# Fitting a minibinder to a halobacterial restriction endonuclease

How do you cover exposed aromatic rings while satisfying the charges around them? That is the problem posed by this site on a restriction endonuclease from Halobacteria. A helix presents tryptophan and phenylalanine between lysine and arginine, and an acidic loop lies alongside.

The target sequence: MSATEDGITDLMADYLRDSGINTRTQISISTPGTRNQPDYQIDNGGTYVGEAKWGSKKWQGFAEARDYGNLTGVNGSFLITYPEELKDEGAQSRLTGDVAESVLSGHEFSCAFMREDEDTDIETLEIHEIPEWIQSNIKRETLMGRGLLVAS

The starting minibinder, with two helices: MSYEDLSPKEKKIVKRARLFAKMTVMMVKEIAEASGEKKEDLIEQFEQHLKDIKKFVKEAKKALQ

Co-folded model of the target and the binder:
């Protein structure tokens, strides 16, 4: 048996919430006019949406995150890909939040934050790095929107 | 005519075009480094990327008329 993308996304969202990041999943009302629902929404001085994908479909996920970033009312978008070995993790348990760190530790996640500057990059992150990566990128995007940083 | 002289609509098109270009460079680099089944899968994703660019060009033409 294997975990679903939704199951891993729920675990990741639990982990992010435990880290102080106000994260929602299964979003039906926060992305007007889109043909797809984003997998994550984070509200922090703006609306940030994220896409989840298995790592083998990274570029499909990147394209979806790119399109979300173009929607009115979305301040930024990101991609988190899940390594394929997670398909074998705890599918039967619904991957409860109290096991999120234990299930997700020891894996590498390819992540991208769609930035207004010229250098959108793909980063390899471990679970413990993801909360700060999200907060750091949201902070940068907020400062750019207020004119406190100049995109180059 | 410089970027700053562009309308908000034109600026949005330029920003999207730049993101498509960055994505192209990243994908081609990854394809060049890959082998076997991984390379074939990346090529399939790149083919979809080219279709997305074609769609973007059609949208941009319509928006600029």
């Amino acid at each position: 048996m294997s975990a679903t993308e939704d199951g891993i996304t729920d675990l990741m969202a639990d982990y992010l919430r435990d880290s102080g990041i106000n994260t929602r999943t299964q979003i039906s009302i926060s992305t007007p006019g889109t043909r797809n629902q984003p997998d994550y929404q984070i509200d922090n001085g703006g609306t940030y949406v994220g896409e989840a994908k298995w790592g083998s479909k990274k570029w499909q996920g990147f394209a979806e995150a790119r399109d979300y970033g173009n929607l009115t009312g979305v301040n930024g978008s990101f991609l988190i890909t899940y390594p394929e070995e997670l398909k074998d993790e705890g599918a039967q348990s619904r991957l409860t939040g109290d096991v999120a760190e234990s299930v997700l530790s020891g894996h590498e996640f390819s992540c991208a934050f769609m930035r207004e500057d010229e250098d959108t990059d793909i980063e390899t992150l471990e679970i413990h790095e993801i909360p700060e990566w999200i907060q750091s990128n949201i902070k940068r995007e907020t400062l750019m929107g207020r004119g406190l940083l100049v995109a180059s | 005519m410089s970027y700053e002289d562009l309308s908000p609509k034109e600026k949005k098109i330029v920003k999207r075009a730049r993101l498509f270009a960055k994505m192209t460079v990243m994908m081609v680099k990854e394809i060049a480094e890959a082998s076997g089944e991984k390379k074939e899968d990346l090529i399939e994703q790149f083919e979809q990327h080219l279709k997305d660019i074609k769609k973007f060009v059609k949208e941009a033409k319509k928006a600029l008329q």

However plausible they look, all structures and binding effects here are computed predictions, not measurements. Each mutant is made from, and compared with, the current lead: the best design so far.

## 1. What do F20Y, D41E and D52E do together?

Prediction: The effect is strongly negative, and the starting design remains the lead.

Binder F20, on helix 1, rests against target R66. On helix 2, D41 and D52 form salt bridges with target K57 and R66, respectively. The swaps only add a hydroxyl and lengthen two acids, yet the mutant cannot be placed reliably on the target. No single swap can be blamed.

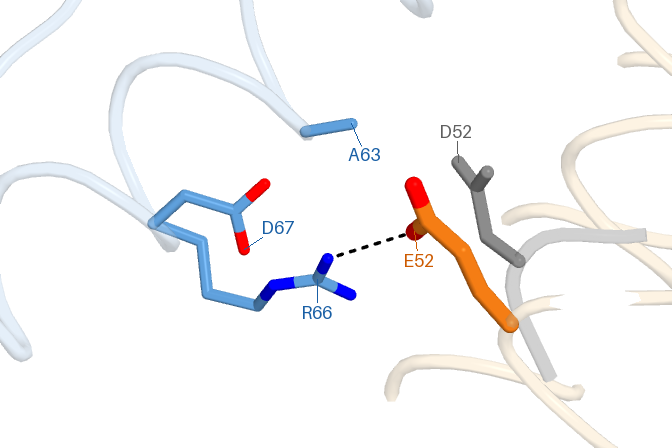
D52E beside target A63, R66 and D67, with the old side chain in gray, the new one in orange and target residues in blue. Each close-up shows one of several predicted models, with close polar atoms joined by dashes; some don't hold up in repeat predictions, and the text doesn't count them.

## 2. What about D41N alone?

Prediction: This swap has a positive effect and is carried forward.

The binder trades its salt bridge with target K57 for a hydrogen bond to the backbone of target S56. A neutral amide may suit this loop because it can donate a hydrogen bond and sheds water more easily than a carboxylate.

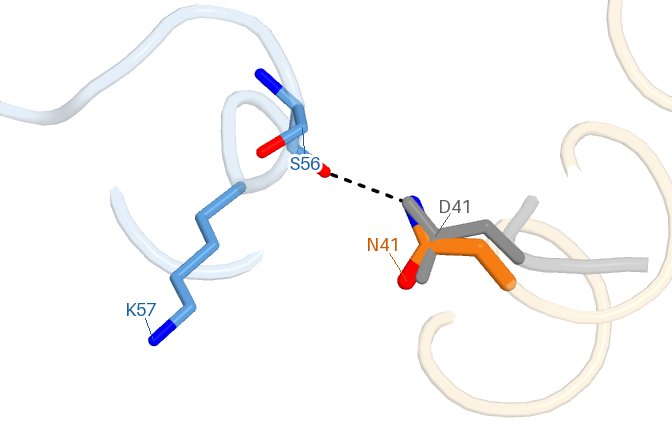
D41N with target S56 and K57.

## 3. How does M26Y fare?

Prediction: A large negative effect leaves the current lead in place.

Binder M26, on helix 1, nestles against target W59 and F62. With tyrosine there, no dependable binding arrangement emerges. Methionine can bend around the two rings, which a rigid aromatic side chain probably cannot.

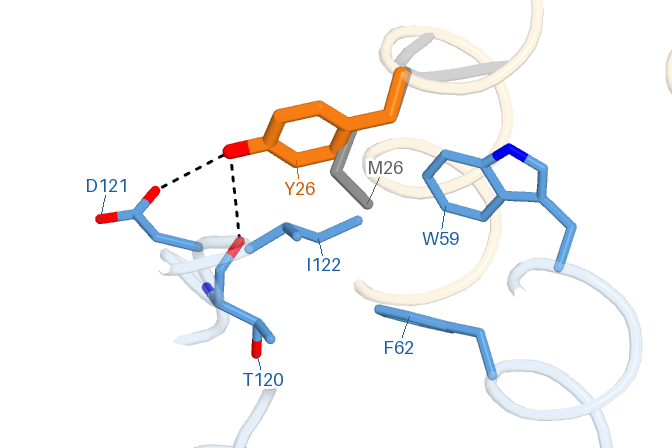
M26Y among target W59, F62, T120, D121 and I122.

## 4. What happens with R16S and E30T?

Prediction: The pair is strongly negative, so neither swap stays.

These helix 1 residues both reach opposite charges. Binder R16 pairs with target D67 and touches N70, while binder E30 pairs with target K58 and hydrogen-bonds to W59. Serine and threonine are neutral and probably too short to replace those links, though the mutant's placement is too uncertain to tell.

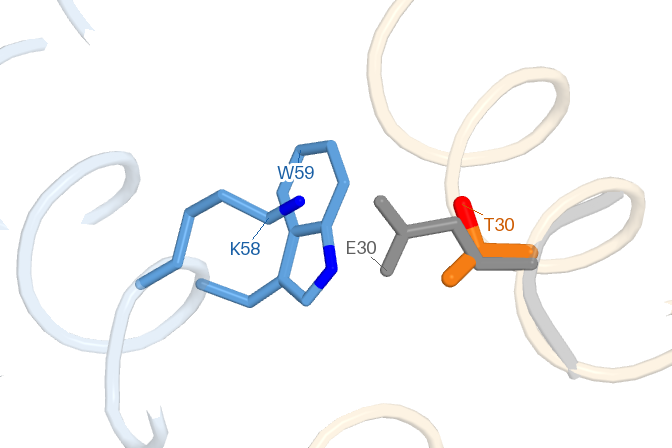
E30T near target K58 and W59, with the mutant overlaid on the earlier design's pose.

## 5. What comes of M23Y with E30L?

Prediction: The effect on binding is sharply negative, and the current lead stands.

Binder M23, on helix 1, lies against target W59, F62 and A63, where tyrosine may be too bulky. Leucine at binder position 30 can make neither the salt bridge to target K58 nor the hydrogen bond to W59. Either swap could explain why no convincing complex is modelled.

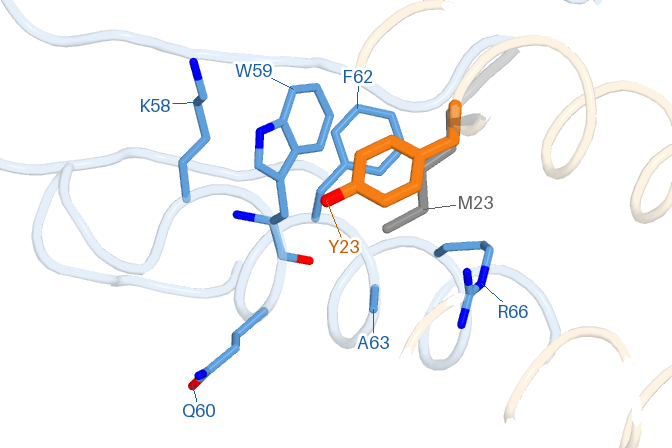
M23Y overlaid on the earlier design's pose, near target W59, F62 and A63.

## 6. How do L19S and Q45K affect binding?

Prediction: Their effect is strongly negative, and both are dropped.

Binder L19, on helix 1, touches target F62, R66, M114 and T120. Binder Q45, on helix 2, hydrogen-bonds to the target backbone at S56, W59 and Q60. Serine offers little nonpolar surface, and lysine cannot both donate and accept hydrogen bonds as an amide does. Both losses may matter, but the mutant has no trustworthy pose to inspect.

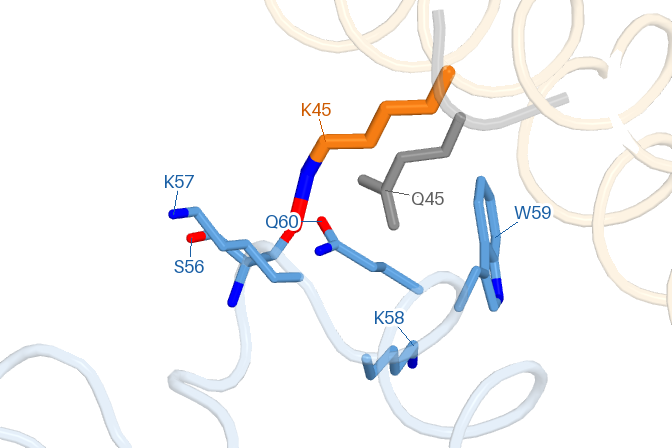
Q45K beside the target stretch from S56 to Q60.

## 7. What do F20D and E30Q change?

Prediction: The result is negative by a wide margin, leaving the lead unchanged.

Binder D20 replaces a ring contact with a salt bridge to target R66, and binder R16 now lies against that same arginine despite their like charges. Binder Q30 keeps the hydrogen bond to target W59 but loses the salt bridge to K58. That loss or the crowding of positive charges could be responsible.

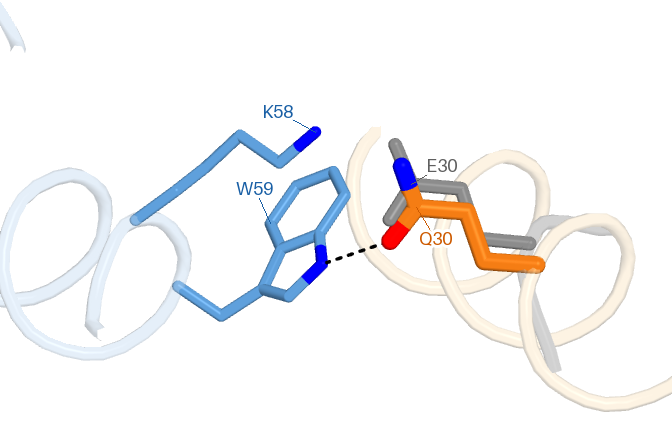
E30Q with target K58 and W59.

## 8. What if K15R, F20D and M27Q come together?

Prediction: The combined effect is positive, and this mutant becomes the current lead.

All three sit on helix 1. Binder R15 touches target E116 without the salt bridge that K15 made, and binder Q27 leans on target W59 as methionine did. Binder D20 again pairs with target R66, with binder R16 close by.

Since that arrangement also appears in mutant 7, E30Q looks like the cause of the earlier setback. Still, the other swaps here could be compensating for F20D, so none earns individual credit.

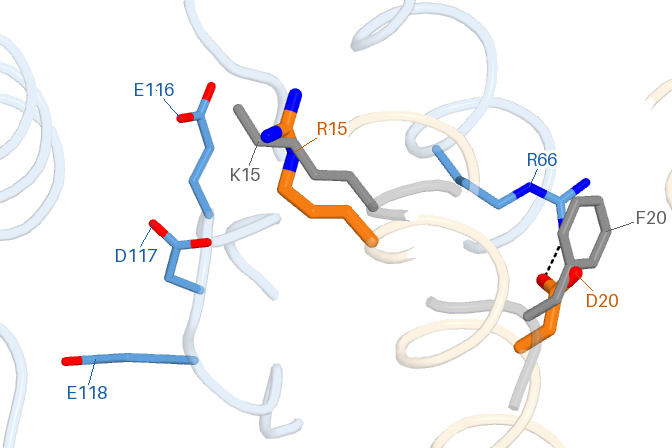
K15R and F20D with target R66, E116, D117 and E118.

## 9. Where do M26R and Q27M take the design?

Prediction: The effect is about neutral, so the current lead keeps M26 and Q27.

Binder R26 still touches target W59, but gives up F62 and I122 and forms a salt bridge with D121. Binder K22 loses its own bridge to that acid, while binder R15 gains one to target E116. Position 27 contacts target W59 either way. The gains and losses appear to cancel.

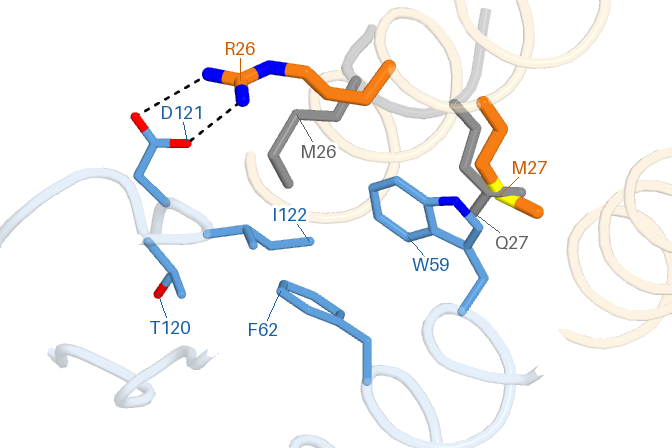
M26R and Q27M near target W59, F62, D121 and I122.

## 10. What is the effect of L19K and N41S?

Prediction: It is strongly negative, and neither swap is kept.

Binder K19 hydrogen-bonds to the backbone of target R115 in place of leucine's contacts with F62, R66 and T120. Binder M26 also loses touch with target F62. Meanwhile, binder S41 only grazes target S56 and K57, without asparagine's backbone bond. The new hydrogen bond seems poor compensation.

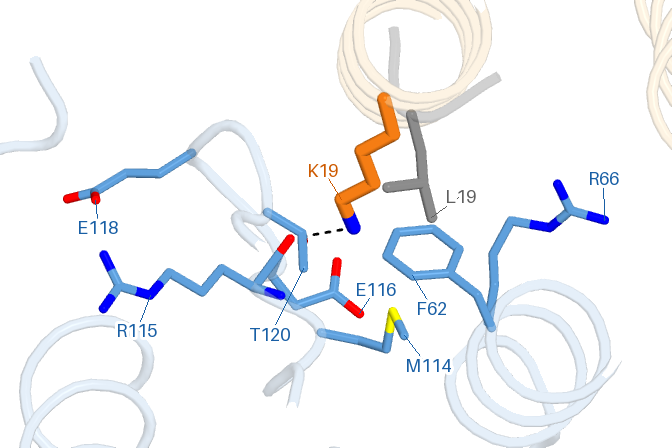
L19K with target F62, R66, R115 and T120.

## 11. How do D20T, M23F and Q27E play out?

Prediction: The current lead holds, as the effect is heavily negative.

Binder T20 offers target R66 a hydrogen bond instead of a salt bridge, and binder E27 stays against target W59. Binder F23 reaches target W59, F62, T120 and I122, where methionine touched F62 and A63. Binder M26, however, loses target F62, suggesting that the new ring gains its contacts at a neighbour's expense.

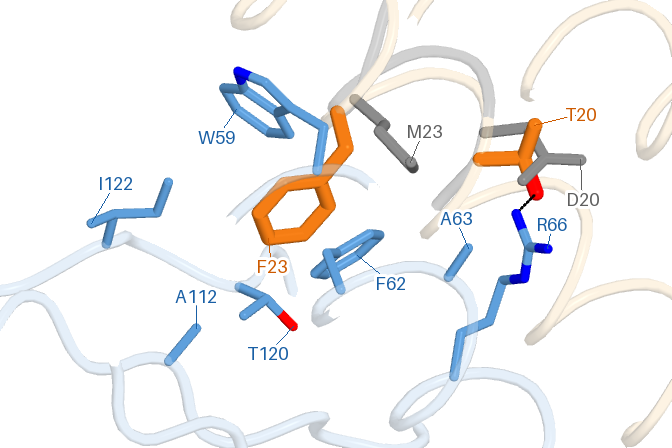
M23F and D20T with target W59, F62, R66, T120 and I122.

## 12. What follows from K22R and T24L?

Prediction: A positive effect carries both helix 1 swaps into the current lead.

Binder R22 retains lysine's contact with target D119 and salt bridge with D121, and adds a hydrogen bond to the T120 backbone. Its broad guanidinium group plausibly suits this acidic loop. Position 24 has no lasting target contact before or after, though leucine could stabilize the helix.

Elsewhere, binder Y3 picks up target E116 and binder K12 meets target N70, while binder L19 loses target F62. The two swaps' contributions cannot be separated.

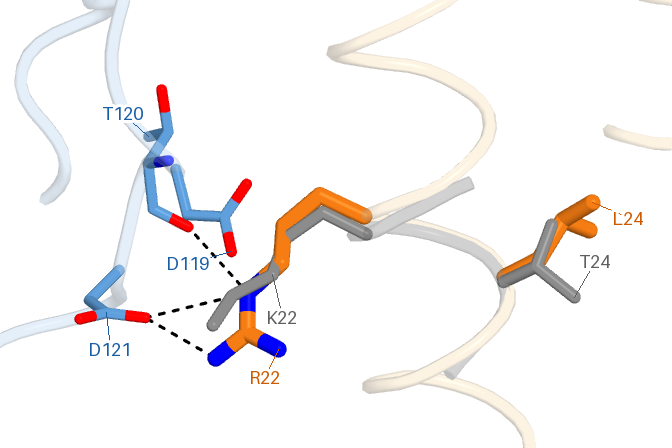
K22R and T24L with target D119, T120 and D121.

## 13. What about A32K and F56H?

Prediction: The pair has a positive effect and joins the current lead.

Binder position 32, on helix 1, makes no consistent target contact in either form. Binder H56, on helix 2, just brushes target R66, whereas phenylalanine had no regular partner. Binder R16 sheds both its close like-charge approach to target R66 and its salt bridge with D67. These contacts do not clearly explain the gain.

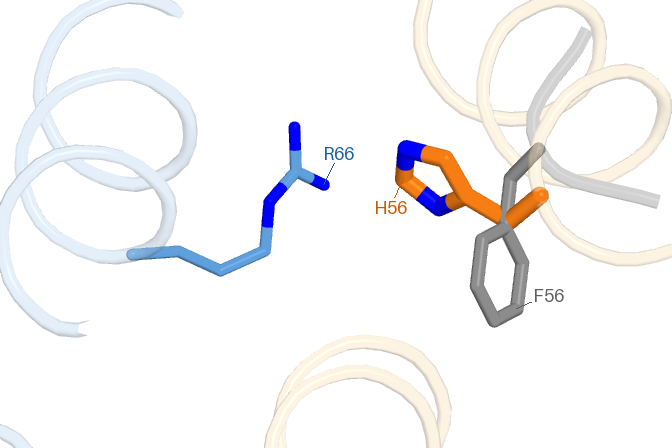
Binder swap F56H near target R66.

## 14. How does the design respond to M26F?

Prediction: The swap is strongly negative, and methionine stays.

Binder M26 now fits against target W59, F62, D121 and I122. Phenylalanine, like tyrosine earlier, leaves the binding mode unresolved, so tyrosine's hydroxyl is unlikely to be the whole problem. With flexible arginine tolerated in mutant 9, ring shape is the likelier obstacle.

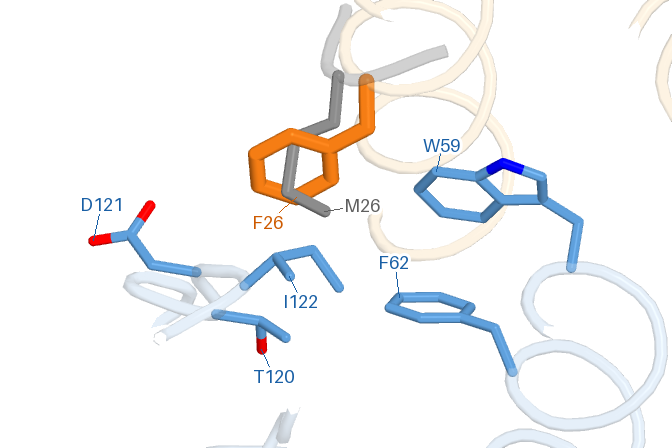
M26F among target W59, F62, T120, D121 and I122.

## 15. What do K12E and R22L bring?

Prediction: They bring a large negative effect and are set aside.

Binder K12, early in helix 1, hydrogen-bonds with target N70, while binder R22 engages target D119, T120 and D121. One swap reverses a charge and the other removes one, and the model finds no reliable fit. Leucine's inability to bond with the acidic loop is one likely cost, but K12E may contribute.

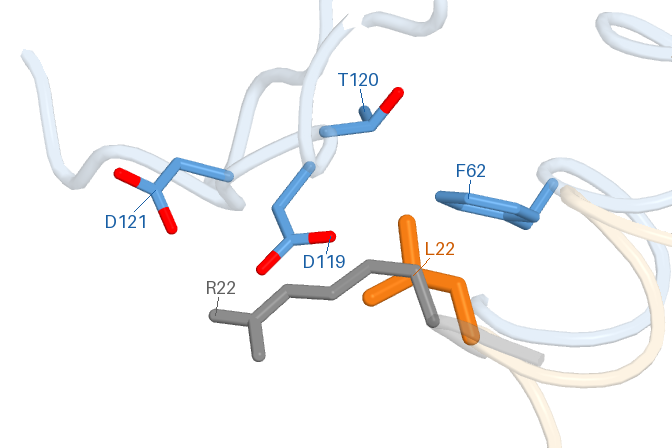
R22L with target F62, D119, T120 and D121.

## 16. What does Q45E do alone?

Prediction: Its effect is strongly negative, so the current lead retains glutamine.

Binder E45 still touches target W59, but the hydrogen bonds to the backbone of S56, W59 and Q60 disappear. Binder N41 loses its bond to target S56 too. Glutamate has nearly glutamine's shape but no side-chain donor, which suggests that this spot needs the amide's chemistry.

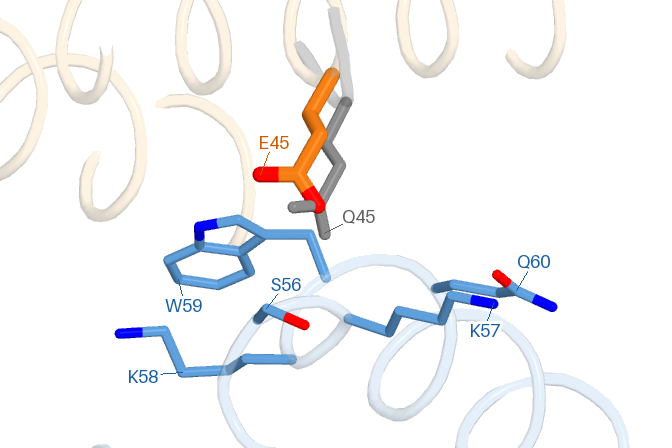
Q45E beside target S56, K57, K58, W59 and Q60.

## What this target wants from a binder

The best design is mutant 13, predicted to be far better than the start. It carries K15R, F20D, K22R, T24L, M27Q, A32K, D41N and F56H.

Its sequence: MSYEDLSPKEKKIVRRARLDARMLVMQVKEIKEASGEKKENLIEQFEQHLKDIKKHVKEAKKALQ

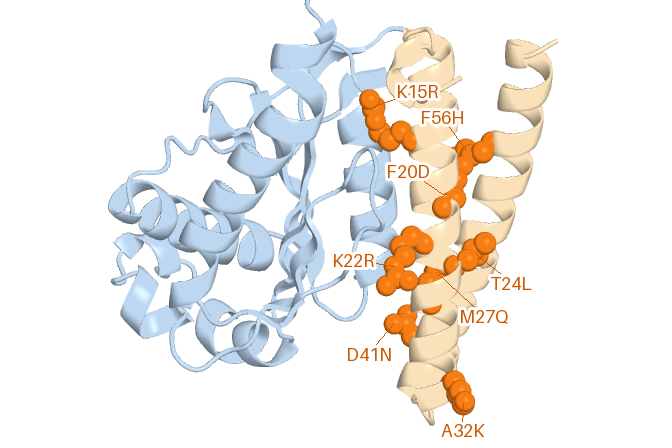
The final complex, with the target in pale blue, the binder in pale orange and side chains that differ from the start as orange spheres.

The predictions favor flexible side chains over target W59 and F62, supplied by binder M23 and M26, with Q27 also against the tryptophan. Nearby, nonpolar binder L19 covers target R66 and M114. Along the target backbone from S56 to Q60, they favor neutral amides at binder positions 41 and 45, each supported by a single swap.

Around this centre, the favored design matches charges: binder E30 with target K58, binder D20 and D52 with target R66, and binder R15 and R22 with target E116 and D121. The evidence for these comes from combined swaps and is less direct.

The clearest things to avoid are aromatic rings at binder position 26 and an acid at 45. More tentatively, the predictions also disfavor rings at 23, polar residues at 19, and loss of charge at 22 or 30.